Interviewer: The target is an OmpR/PhoB-type domain-containing protein from Lachnospiraceae: MQNILEERVHFGKWDIEFKKKRMIYDGTEIVITDLQWDILEFLMSDSELSFSIKEIAYATNIEVYEAQIYVEELLKTIKEQTGSAIVQKNEERYSFVEITN

The starting nanobody, numbered sequentially along its chain, is: QVQLVESGGGLVQAGGSLRLSCAASGSISKYNLMGWYRQAPGKERELVAAIAYTSVANYADSVKGRFTISRDNAKNTVYLQMNSLKPEDTAVYYCNFSQYIYIDGEKYREEYWGKGTPVTVSS

In silico complex, binder last:
Amino acid sequence: MQNILEERVHFGKWDIEFKKKRMIYDGTEIVITDLQWDILEFLMSDSELSFSIKEIAYATNIEVYEAQIYVEELLKTIKEQTGSAIVQKNEERYSFVEITN
Amino acid sequence: QVQLVESGGGLVQAGGSLRLSCAASGSISKYNLMGWYRQAPGKERELVAAIAYTSVANYADSVKGRFTISRDNAKNTVYLQMNSLKPEDTAVYYCNFSQYIYIDGEKYREEYWGKGTPVTVSS
Repeated sequence: MQNILEERVHFGKWDIEFKKKRMIYDGTEIVITDLQWDILEFLMSDSELSFSIKEIAYATNIEVYEAQIYVEELLKTIKEQTGSAIVQKNEERYSFVEITN
Repeated sequence: QVQLVESGGGLVQAGGSLRLSCAASGSISKYNLMGWYRQAPGKERELVAAIAYTSVANYADSVKGRFTISRDNAKNTVYLQMNSLKPEDTAVYYCNFSQYIYIDGEKYREEYWGKGTPVTVSS
């Protein structure tokens, strides 16, 4: 049985290689930090759930008072590089989303 | 190793403005968080504002709309513009720098504090 975090995942315009920490959107590589990658991997580990800042901080070993900034930085970075989203914020909770459009 | 140099504190009347700055030097990754904390006499140190390398920022509720944090990444310098100052803003203000460093796939947090710069707001 293979762990999704050890393989390539493809959906919509996204191509993600977890072990290599590489993300490609519409043929263009997306650059994010190692910390941003840790946050994204956690959110994708159970794509049917949403998580609070405290839950993300605990799971990724980030100080709680820093975590909102780092999570928001991830959202901003993805939006700026793709014009799209892979993480959704709803009422102070964050979840992985496959492209809804 | 990271060194922090703060400036800009002082005495100001209520309603006035001050601008703090803090320059970081040394072994700086560009994926860091800089910010300002303050400590009034007899109180715990509290976050005032913090800003990531990408300029995503967070503010304490008590300063929103009055304080603005910004940064110049080329100089590794963070600024805190403090407007509409109140006596309750009187405190020692500390620059904070933190970064996460990955060594052999393991994550480590480094944190550095400035010496503090006093701000006194008189009525």

Designer: Every structure and effect here comes from prediction, with no measurements of binding behind it.

Interviewer: The first design changes the nanobody's Y to H at position 31, S to M at 55 and Y to E at 100. What happens?

Designer: Y31 in CDR1 rests on target T33, and S55 in CDR2 grazes target K76. Y100 in CDR3 packs against the target's L35, I62 and Y70 and hydrogen-bonds to its E66 and E63 backbone. The design ranks far lower, with no reliable pose. Replacing that ring with a negative charge beside two glutamates is the likeliest cause.

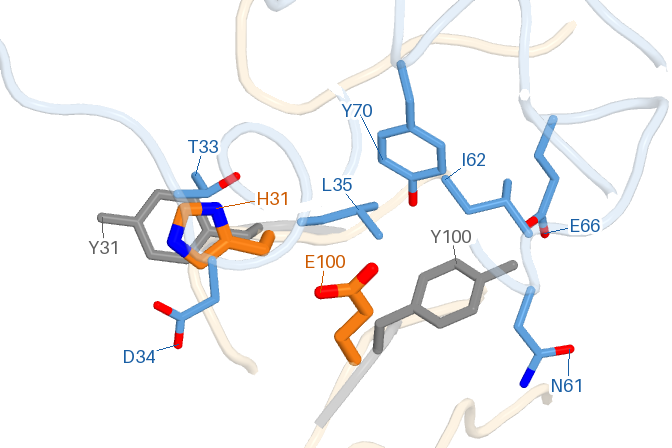
Y to E at 100 and Y to H at 31, overlaid on the starting pose near target T33 and E66, with old side chains gray, new ones orange and target residues blue. Dashes in these pictures mark polar contacts in a single prediction; a bond that most other predictions lack is treated as absent in the text.

Interviewer: What about Y to L at position 31, with S to T at 98?

Designer: Y31 touches only target T33, while S98 in CDR3 hydrogen-bonds to target E66. The pair is predicted to boost binding and becomes the template for further mutations. T98 keeps that bond. L31 packs on target T33 and L35, and its backbone bonds to target Y70. Leucine may fit more snugly, though neither mutation is tested alone.

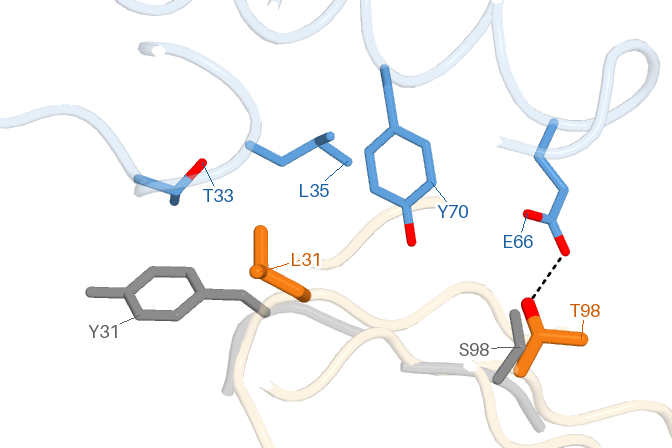
Y to L at 31 and S to T at 98, with target T33, L35, E66 and Y70.

Interviewer: And Y to S at position 102, plus R to S at 109?

Designer: Both are in CDR3. Y102 lies against target D34, L35 and D38, hydrogen-bonding to D38. R109 touches target E63 and forms a salt bridge with E66. Predicted binding diminishes sharply, and no dependable pose emerges. Serines are probably too short to replace those contacts.

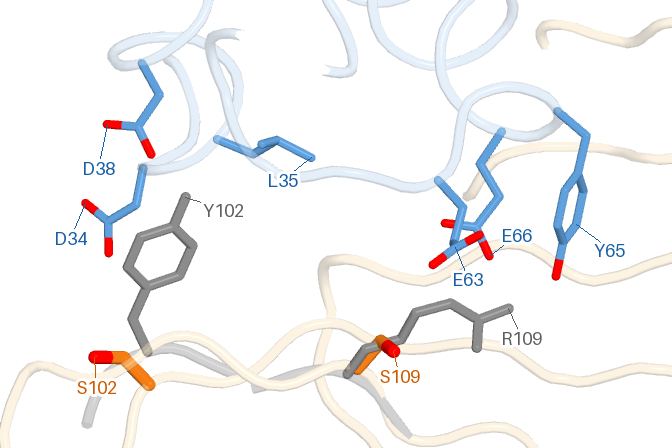
Y to S at 102 and R to S at 109, overlaid on the template near target D38 and E66.

Interviewer: How do L to I at position 31 and K to L at 107 fare?

Designer: L31 sits on target T33 and L35. K107 in CDR3 packs on target L35 and I62 and bonds to the backbone of T60 and N61. This ranks much lower, without a trustworthy pose. Leucine's side chain cannot donate lysine's hydrogen bonds, which may be part of the reason.

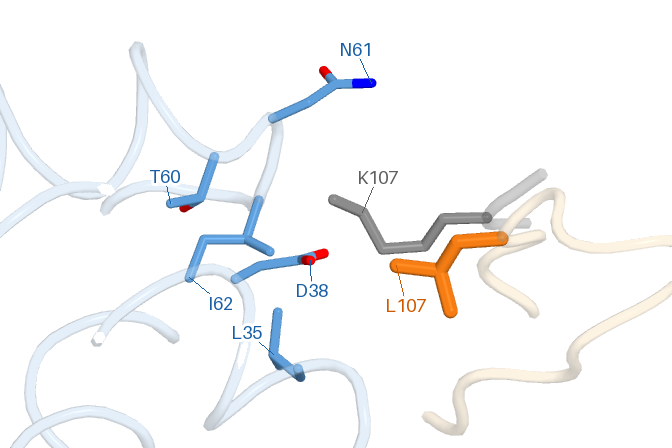
K to L at 107, overlaid on the template near target T60, N61 and I62.

Interviewer: Suppose we change L to F at position 31, L to Y at 33 and Y to R at 102.

Designer: The CDR1 leucines cover target T33 and L35 from position 31, and E66, I69 and Y70 from 33. Y102 bonds to target D38. The combination is predicted to diminish binding greatly, leaving the pose uncertain. The rings may crowd the interface, or arginine may replace Y102 poorly.

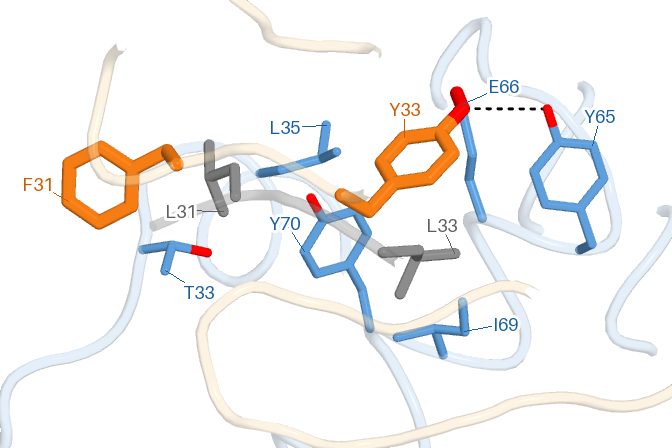
L to Y at 33 and L to F at 31, with target T33, L35, I69 and Y70.

Interviewer: What of S to Q at position 55, Y to K at 100 and Y to H at 102?

Designer: S55 skims target K76, while the tyrosines pack around target L35 and bond to E66 and D38, respectively. The design ranks far below the template and has no convincing pose. Lysine complements the nearby acids in charge, but probably cannot reproduce a ring's packing.

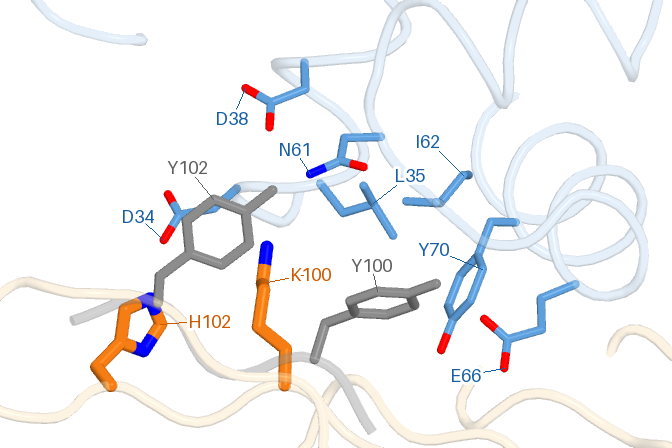
Y to K at 100 and Y to H at 102, overlaid on the template near target L35, D38 and E66.

Interviewer: Then L to V at position 33, T to Y at 98 and Y to L at 100?

Designer: All three original residues contact target E66, with T98 and Y100 hydrogen-bonding to it. Predicted binding diminishes heavily, and the placement is unreliable. L100 is hydrophobic but has no hydroxyl, and tyrosine may be too bulky at 98.

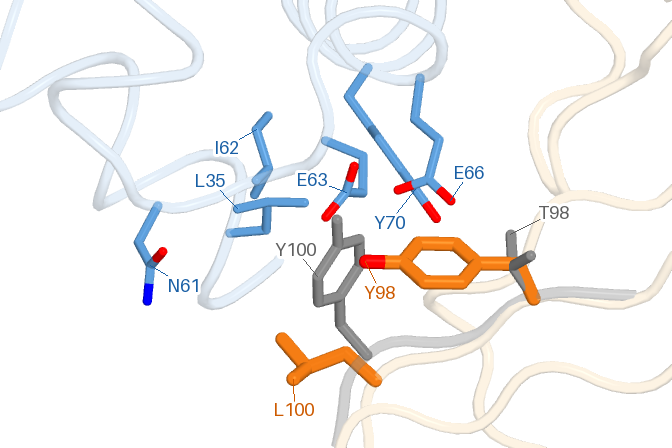
Y to L at 100 and T to Y at 98, overlaid on the template near target I62, E66 and Y70.

Interviewer: What does N to F at position 32 do alone?

Designer: N32 in CDR1 only brushes target Y70. The mutation ranks far lower, with no credible pose. So slight a contact doesn't explain that; perhaps asparagine helps shape the loop.

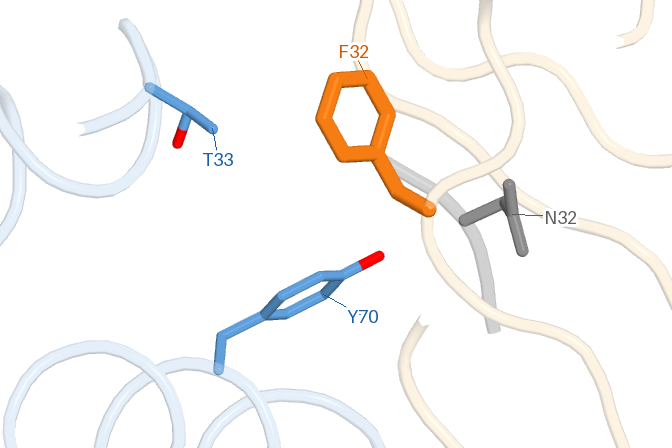
N to F at 32, with target T33 and Y70.

Interviewer: Take Y to Q at position 100, Y to K at 102 and R to K at 109.

Designer: Y100 and R109 engage target E66, and Y102 engages target D38. Together these mutations are predicted to diminish binding severely, and the pose is unresolved. The replacements can all hydrogen-bond, so the missing rings may matter most, although arginine's shape could count too.

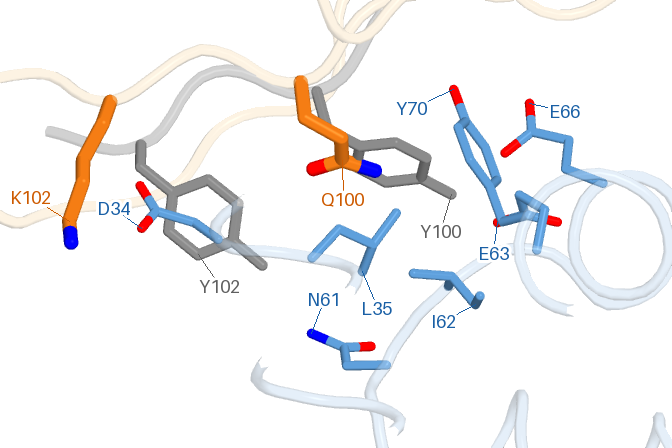
Y to Q at 100 and Y to K at 102, overlaid on the template near target D34, L35 and E66.

Interviewer: How about T to S at position 54, S to H at 55 and Y to W at 102?

Designer: T54 in CDR2 packs on target E73 and hydrogen-bonds to E73 and K76. S55 grazes K76, and Y102 bonds to target D38. This one ranks lower. S54 and H55 preserve the old contacts. W102 still packs on target D34 and L35 but loses D38, which forms a salt bridge with the nanobody's K107. The missing tyrosine hydroxyl is a plausible cost.

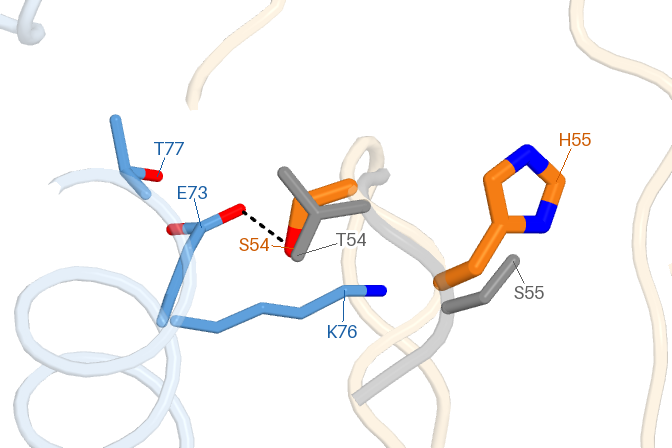
T to S at 54 and S to H at 55, with target E73, K76 and T77.

Interviewer: And L to I at position 31, S to E at 55 and Y to H at 102?

Designer: L31 packs on target T33 and L35, S55 is just within reach of target K76, and Y102 spans target D34, L35 and D38. They are predicted to diminish binding. H102 keeps D34 and the D38 bond but loses L35, while I31 and E55 make no lasting contact. The nanobody's N32 gains packing on target Y70, and its K107 a salt bridge to D38, but its T54, V56 and N58 all lose contacts. The interface seems to loosen at both ends.

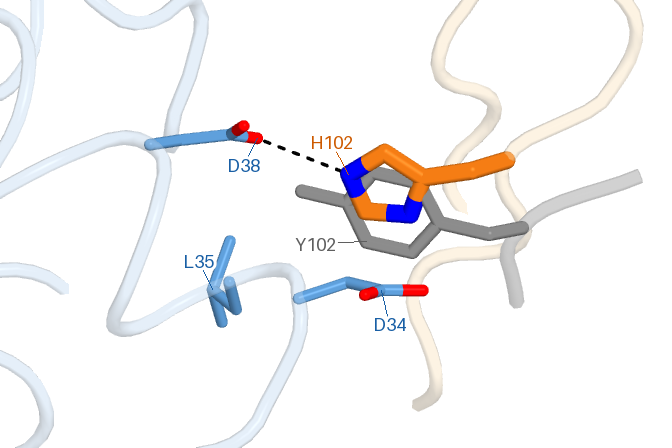
Y to H at 102, with target D34, L35 and D38.

Interviewer: What comes of A to S at position 52, Y to R at 53 and S to G at 55?

Designer: These CDR2 residues make only glancing contacts: A52 with target I69 and E73, Y53 with E73, and S55 with K76. The design ranks higher and becomes the template. S52 now hydrogen-bonds to target E73, while R53 and G55 remain peripheral and the nanobody's V56 loses its packing on K76. The new bond may explain the gain, though arginine's charge or glycine's flexibility could contribute.

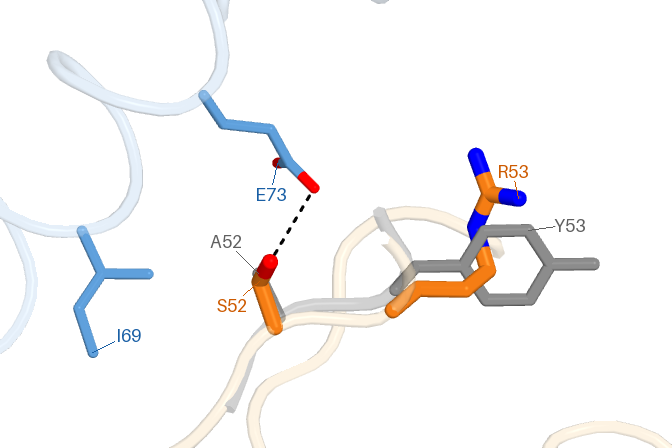
A to S at 52 and Y to R at 53, with target I69 and E73.

Interviewer: Consider T to E at position 54, T to A at 98 and Y to E at 100.

Designer: T54 bonds to target E73, and both T98 and Y100 to target E66. Predicted binding diminishes steeply, with no settled pose. Three hydroxyls disappear and two negative charges arrive beside target glutamates, so repulsion seems likely.

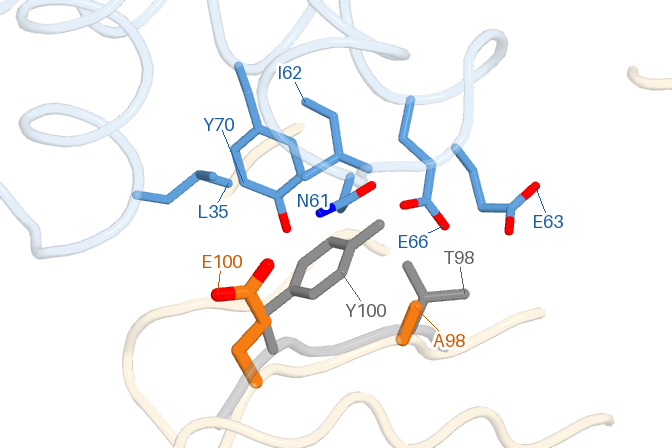
Y to E at 100 and T to A at 98, overlaid on the template near target E63 and E66.

Interviewer: What about L to V at position 33, R to N at 53 and Y to V at 100?

Designer: L33 packs on target E66, I69 and Y70, and R53 skims target E73. Y100 packs on target I62, E66 and Y70 and bonds to E63 and E66. The result ranks much lower. V33 loses E66, N53 has no stable contact, and V100 merely grazes target L35 and I62. The nanobody's N58 and N96 gain bonds to target Q68 and Y65, but its L31, T54 and K107 lose contacts. The valines probably leave the center underfilled.

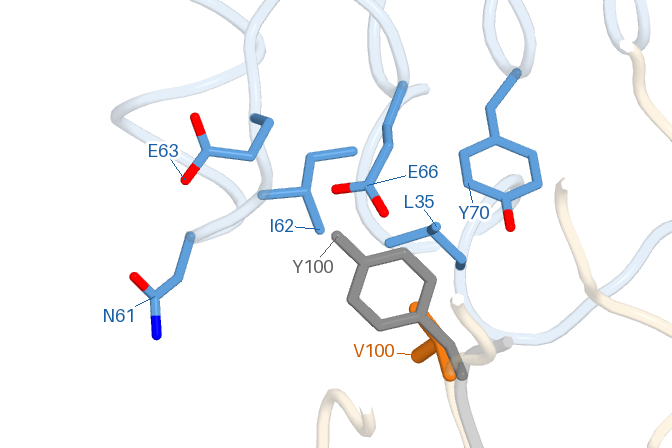
Y to V at 100, with target L35, I62, E66 and Y70.

Interviewer: And A to Y at position 50, T to Y at 54 and E to T at 111?

Designer: A50 in CDR2 brushes target I69, E111 in CDR3 brushes target Y65, and T54 bonds to target E73 and K76. The design falls far lower in rank and lacks a reliable pose. Two large rings may not fit where small residues face the helix.

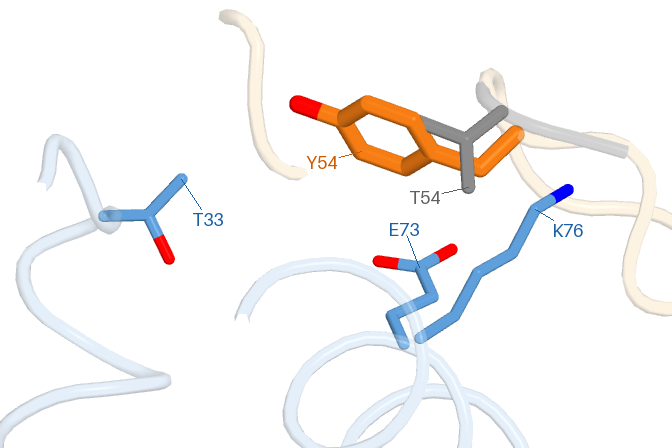
T to Y at 54, with target T33, E73 and K76.

Interviewer: What happens with L to D at position 31?

Designer: L31 packs on target T33 and L35, and its backbone bonds to target Y70. This single mutation is predicted to boost binding and gives the new template. D31 retains those contacts and adds hydrogen bonds to target T33 and the L35 backbone. L35 lies near the start of a helix, where exposed backbone NH groups probably suit a carboxylate.

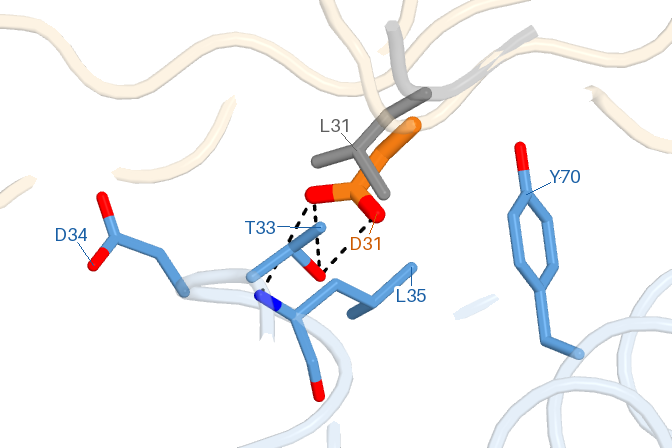
L to D at 31, with target T33, D34, L35 and Y70.

Interviewer: Which design is best overall?

Designer: That one, which ranks far higher than the start and has a confidently predicted interface. It carries D31, S52, R53, G55 and T98: QVQLVESGGGLVQAGGSLRLSCAASGSISKDNLMGWYRQAPGKERELVAAISRTGVANYADSVKGRFTISRDNAKNTVYLQMNSLKPEDTAVYYCNFTQYIYIDGEKYREEYWGKGTPVTVSS

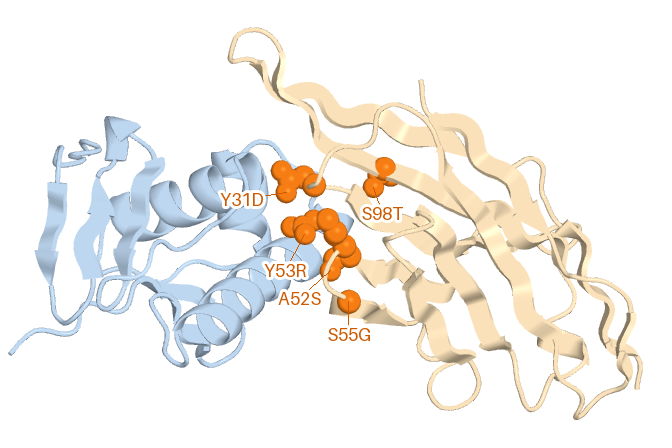
The final complex, target pale blue and nanobody pale orange, with side chains that differ from the start as orange spheres.

Interviewer: So what does this target want from a binder?

Designer: The predictions favor tyrosines at nanobody positions 100 and 102, combining ring packing around target L35 with hydrogen bonds to E66 and D38. Every design replacing either ranks lower, though always alongside other mutations. Target E66 also takes a hydroxyl from 98 and a salt bridge from R109, while K107 reaches the target's T60 backbone.

In CDR1, they favor aspartate at 31, asparagine at 32 and leucine at 33, the last against target I69 and Y70. In CDR2, small hydroxyl-bearing residues at 52 and 54 suit target E73, with V56 packing alongside.

They argue against phenylalanine at 32 and, less directly, against bulky rings at 33, 50, 54 or 98, shortening the CDR3 contact residues, and placing acids beside target E66 or E73.